User: How does this antibody Fv sit on its target, ketopantoate hydroxymethyltransferase from Paenibacillus?
Target: MISSILLQEMAQHVNRRIAKVVLNHSVEITDFQIKDVSEQEVLMEYIIPAGAAETVTLIELQDEAGTVLTSNPVFIPLTTDTLIKHSIAIKEVA
Starting design: VH: QVQLVQSGAEVKKPGSSVKVSCKASGGTFSTDVISWVRQAPGQGLEWMGGIIPIFDAANYAQKFQGRVTITADESTSTAYMELSSLRSEDTAVYYCARADKGISYYYFDVWGQGTTVTVSS VL: QSVLTQPPSVSEAPRQRVTISCSGSSSNIGRMDVNWYQQLPGKAPKLLIYYNDQRASGVSDRFSGSKSGTSASLAISGLQSEDEADYYCAAWDISSIAEVFGGGTQLTVL

Expert: Every structure and outcome here is computed, with no experiment behind it. Numbering is sequential along each chain; H: and L: mark the antibody's chains, and unprefixed residues are the target's.

CDR-H3 lies along Ser71 to Val74, while CDR-H2 covers Phe75 to Pro77. CDR-L1 reaches His25, Ser71 and Pro73, and CDR-L3 rests against Thr57, Leu58, Pro73 and Phe75.

User: H:Phe108 in CDR-H3 makes no lasting target contact. How would you rate H:Phe108Met?

Expert: Very harmful, most likely. No reliable pose emerges. Contacts don't explain this, though the ring may support the loop from within.

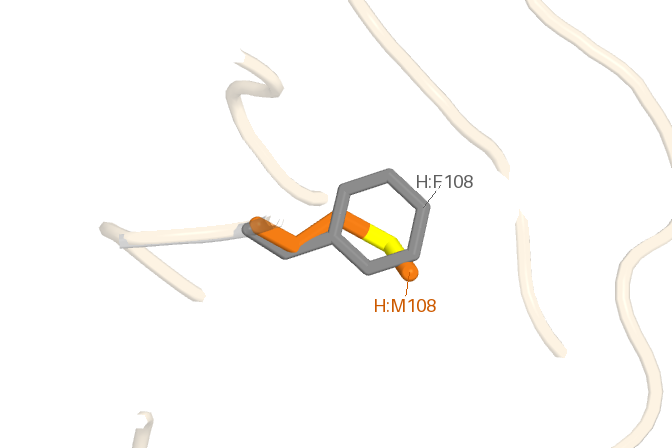
H:Phe108Met has no target residue close enough to draw; close-ups show old side chains gray, new ones orange and target residues blue. The close-ups each come from a single predicted structure, whose polar contacts are dashed; the text counts only contacts that most of the models share.

User: H:Tyr106 hydrogen-bonds to Asn72 and the Ser71 backbone, and leans on Pro73. What does H:Tyr106Phe do to binding strength?

Expert: Predicted strength falls sharply, and the pose becomes uncertain. A wholly nonpolar ring may sit poorly beside these polar groups.

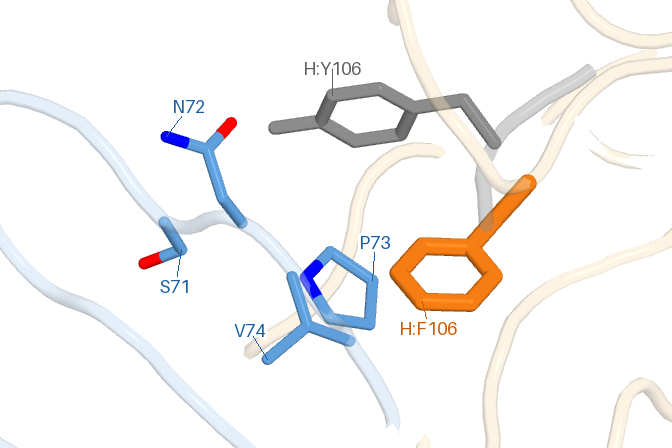
H:Tyr106Phe beside Ser71, Asn72 and Pro73.

User: H:Ser104 only grazes Asn72, Pro73 and Val74. How does H:Ser104Met affect the favourability of binding?

Expert: It goes far down in the prediction, with no dependable pose. Methionine may be too long for the space.

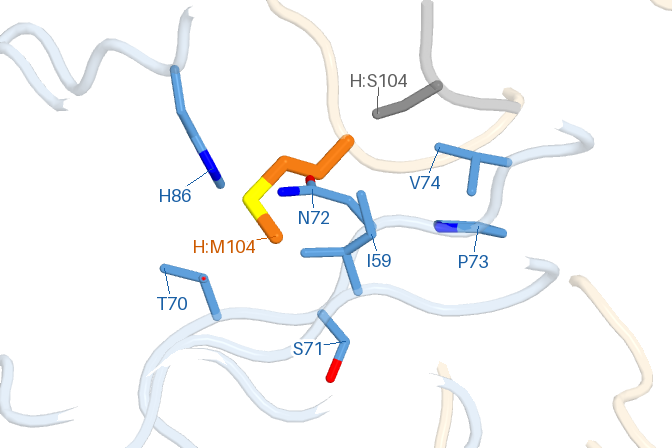
H:Ser104Met near Asn72, Pro73 and Val74.

User: L:Met32 in CDR-L1 rests on Ser71 and Pro73. Is L:Met32Tyr positive, negative or null for affinity?

Expert: Strongly negative, by the prediction. The antibody cannot be placed with confidence, perhaps because a broad ring crowds a spot that a flexible chain fits.

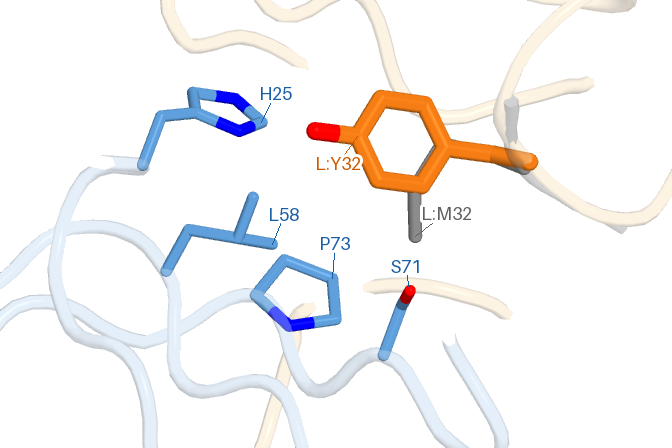
L:Met32Tyr near Ser71 and Pro73.

User: Would pairing H:Ser104Tyr with H:Tyr106Phe, both beside Asn72 and Pro73, loosen the hold?

Expert: Yes, the modelled hold loosens greatly, leaving no trustworthy pose. H:Tyr106Phe does that alone, so this trial says little about H:Ser104Tyr.

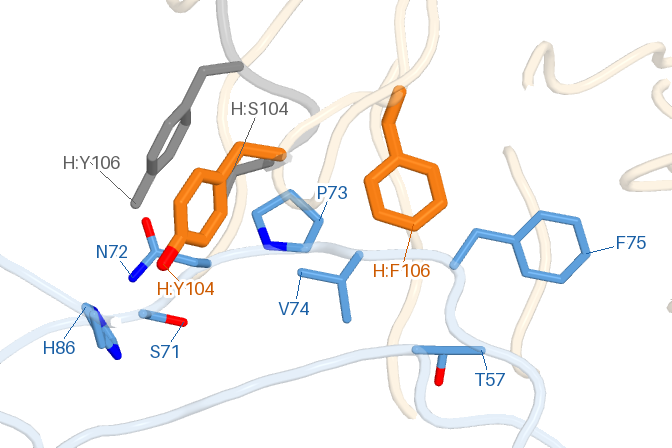
H:Ser104Tyr and H:Tyr106Phe along Ser71 to Phe75.

User: H:Tyr105 lies against Pro73 and Val74, with a backbone-to-backbone hydrogen bond to Pro73. Rate H:Tyr105Leu together with H:Tyr106Phe, which alters the neighbour bonded to Ser71 and Asn72.

Expert: Very harmful, most likely, and again the pose is unresolved. With H:Tyr106Phe present, leucine's own effect cannot be separated.

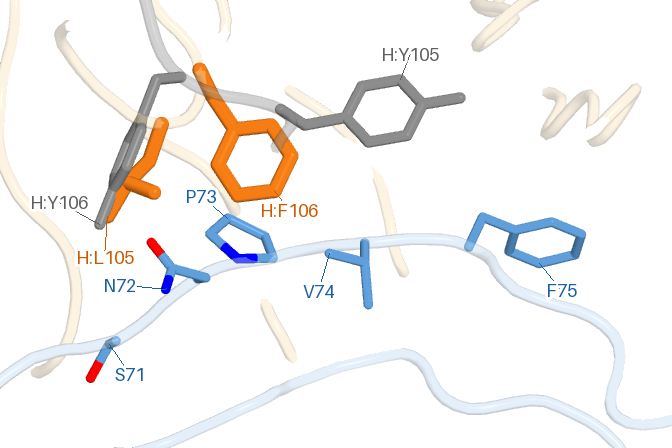
H:Tyr105Leu and H:Tyr106Phe along Ser71 to Phe75.

User: L:Arg31 hydrogen-bonds to His25, and L:Met32 touches Ser71 and Pro73. What is the impact of L:Arg31Tyr with L:Met32Leu?

Expert: Predicted binding strength increases, and this becomes the working design. L:Tyr31 hydrogen-bonds to both His25 and Glu60 and packs against His25 and Leu58, while L:Leu32 keeps methionine's contacts. A ring with a polar tip plausibly suits this mixed patch, but neither substitution is tested alone.

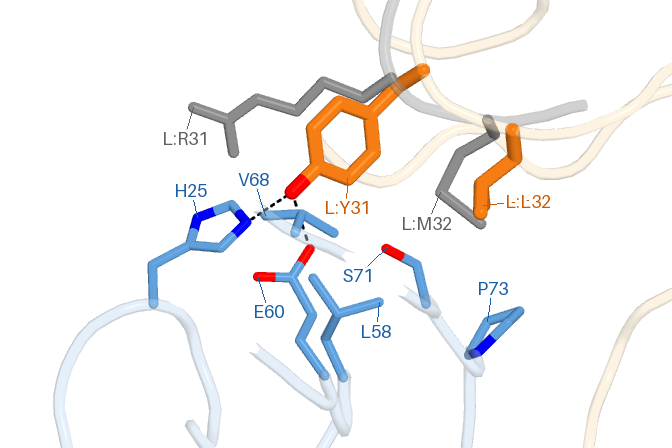
L:Arg31Tyr and L:Met32Leu with His25, Leu58, Glu60, Ser71 and Pro73.

User: In that design, H:Phe55 covers Ile76 and Thr82, and L:Leu32 meets Ser71 and Pro73. How does favourability respond to H:Phe55Leu plus L:Leu32Phe?

Expert: Computed favourability drops steeply, with no convincing pose. Leucine may cover Ile76 less well, or a ring at L:32 may crowd its site, as suspected for tyrosine. Either could be responsible.

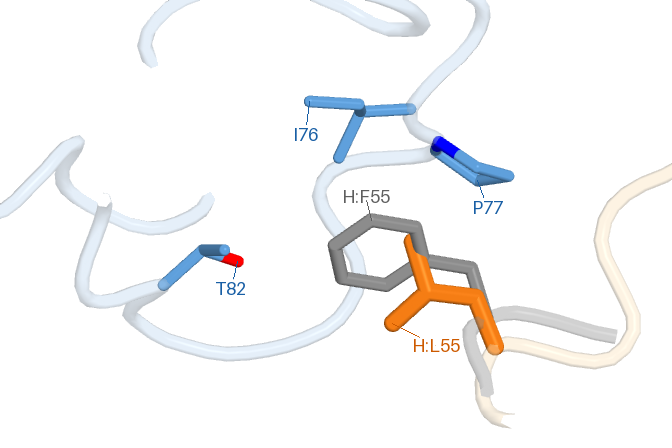
H:Phe55Leu near Ile76, Pro77 and Thr82.

User: H:Ile103 packs against Val74. Is H:Ile103Val positive, negative or null?

Expert: Negative for affinity, most likely. Valine merely brushes Pro73, Val74 and Ile76, suggesting that isoleucine's extra carbon helps it reach this hydrophobic surface.

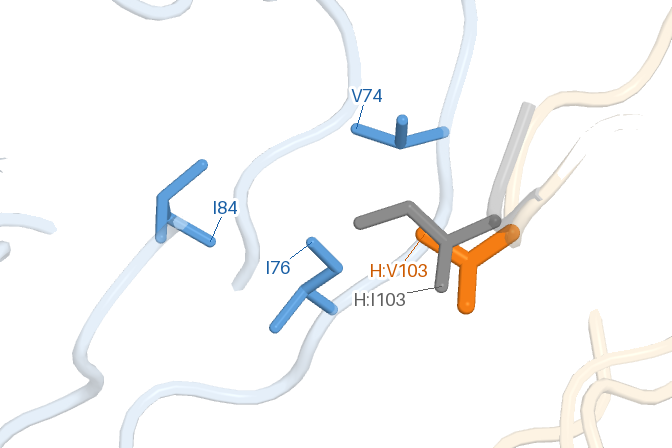
H:Ile103Val near Val74, Ile76 and Ile84.

User: H:Ala58 hardly reaches Phe75, and H:Ser104 now hydrogen-bonds to Asn72. Would H:Ala58Thr with H:Ser104Phe loosen the hold?

Expert: Yes, the predicted hold is far looser, and no firm pose remains. Phenylalanine adds bulk and cannot make serine's side-chain hydrogen bonds, although threonine may share the blame.

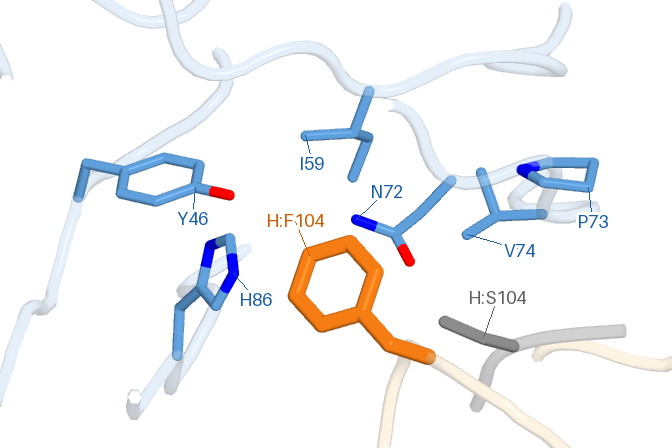
H:Ser104Phe near Asn72, Pro73, Val74 and His86.

User: How would you rate H:Tyr105Glu, replacing the ring on Pro73 and Val74?

Expert: Very harmful, most likely, with the placement left in doubt. Glutamate could still make the backbone bond, so the trouble is probably a charge replacing a ring against nonpolar side chains.

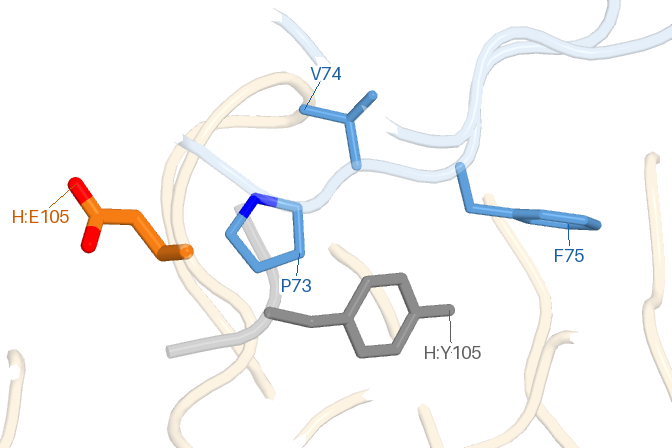
H:Tyr105Glu beside Pro73, Val74 and Phe75.

User: L:Arg55 in CDR-L2 just skims Ala94. What does L:Arg55Gln do to binding strength?

Expert: Predicted strength is essentially unaffected. Glutamine makes no persistent contact, and the position seems peripheral. The working design keeps arginine.

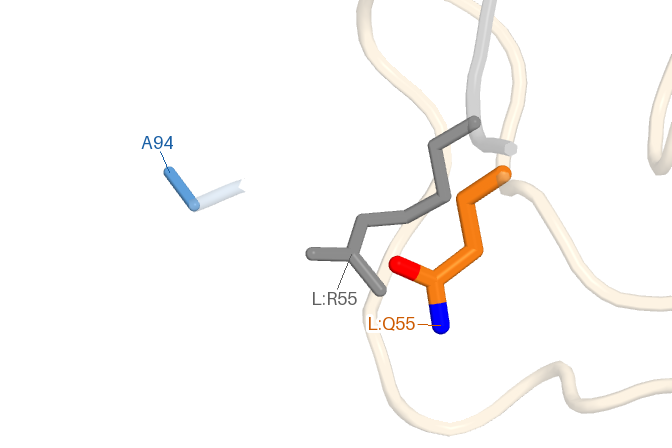
L:Arg55Gln near Ala94.

User: H:Tyr106 currently hydrogen-bonds to the Ser71 backbone and rests on Pro73. How does H:Tyr106Asp affect favourability?

Expert: It goes up in the prediction, and the substitution joins the working design. Aspartate has no stable target contact, so its contacts don't explain the gain. Given the phenylalanine result in the starting design, this position may prefer polarity without needing a ring.

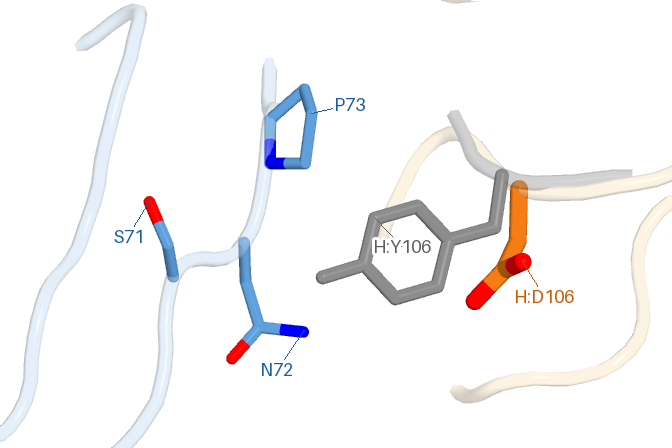
H:Tyr106Asp near Ser71, Asn72 and Pro73.

User: H:Tyr105 still lies on Pro73 and Val74, and L:Leu32 on Pro73. Is H:Tyr105Phe with L:Leu32Ile positive, negative or null?

Expert: Negative for affinity, most likely. Both keep their contacts, including the backbone bond, and H:Phe105 adds Phe75. Elsewhere, L:Ile97 loses Phe75, and L:Tyr31 trades its His25 hydrogen bond for one to Ser71, packing on Ser71 and Leu58. That rearrangement may be the cost, though it cannot be assigned to either substitution.

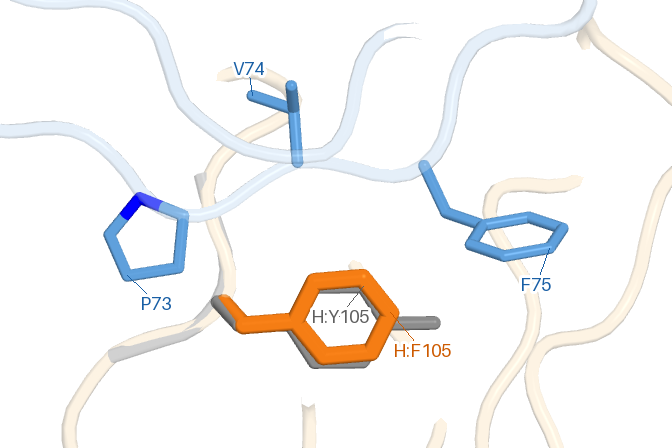
H:Tyr105Phe beside Pro73, Val74 and Phe75.

User: H:Ser104 now hydrogen-bonds to both Asn72 and the Pro73 backbone. Would H:Ser104His loosen the hold?

Expert: Yes, the modelled hold loosens. Histidine rests against Asn72 but makes neither bond, while L:Tyr31 picks up Leu58 and Ser71 contacts. Every larger residue tried at H:104 appears in a poorer design, suggesting that serine's small size and hydroxyl matter.

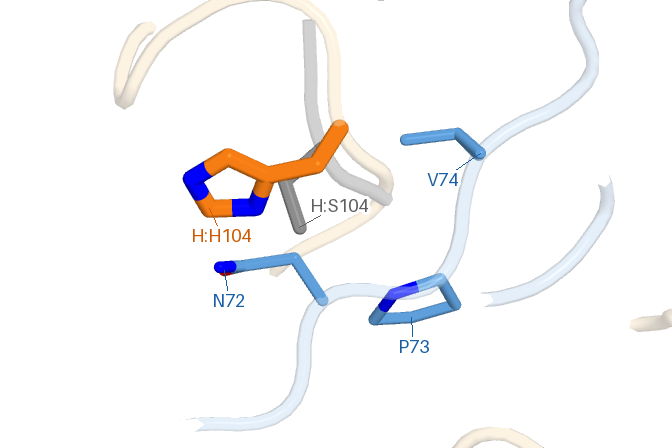
H:Ser104His beside Asn72, Pro73 and Val74.

User: Which design comes out best overall?

Expert: The one carrying L:Arg31Tyr, L:Met32Leu and H:Tyr106Asp. Its predicted binding is far better than the starting design's, with a confidently modelled interface.
Final design: VH: QVQLVQSGAEVKKPGSSVKVSCKASGGTFSTDVISWVRQAPGQGLEWMGGIIPIFDAANYAQKFQGRVTITADESTSTAYMELSSLRSEDTAVYYCARADKGISYDYFDVWGQGTTVTVSS VL: QSVLTQPPSVSEAPRQRVTISCSGSSSNIGYLDVNWYQQLPGKAPKLLIYYNDQRASGVSDRFSGSKSGTSASLAISGLQSEDEADYYCAAWDISSIAEVFGGGTQLTVL

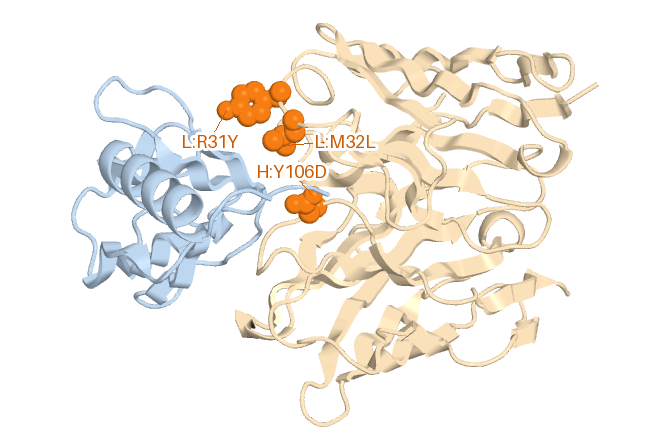
The final complex, with the target pale blue, the antibody pale orange and side chains changed from the start as orange spheres.

User: What does this target want from a binder?

Expert: The predictions favour close packing around Pro73 to Pro77, flanked by hydrogen bonds. H:Tyr105, L:Leu32 and L:Trp92 surround Pro73, with H:Tyr105 also bonding to its backbone. H:Phe55 covers Ile76 and Thr82, while H:Ala57, H:Asn59 and L:Ile97 meet Phe75.

They favour small, polar serine at H:104 for Asn72 and the Pro73 backbone, and aspartate at H:106. Tyrosine at L:31, bonding to His25 and Glu60, does well alongside leucine at L:32.

They disfavour bulk at H:104, rings at L:32, glutamate at H:105, phenylalanine at H:106 and shortening H:Ile103. They also favour keeping H:Phe108, even without a steady target contact.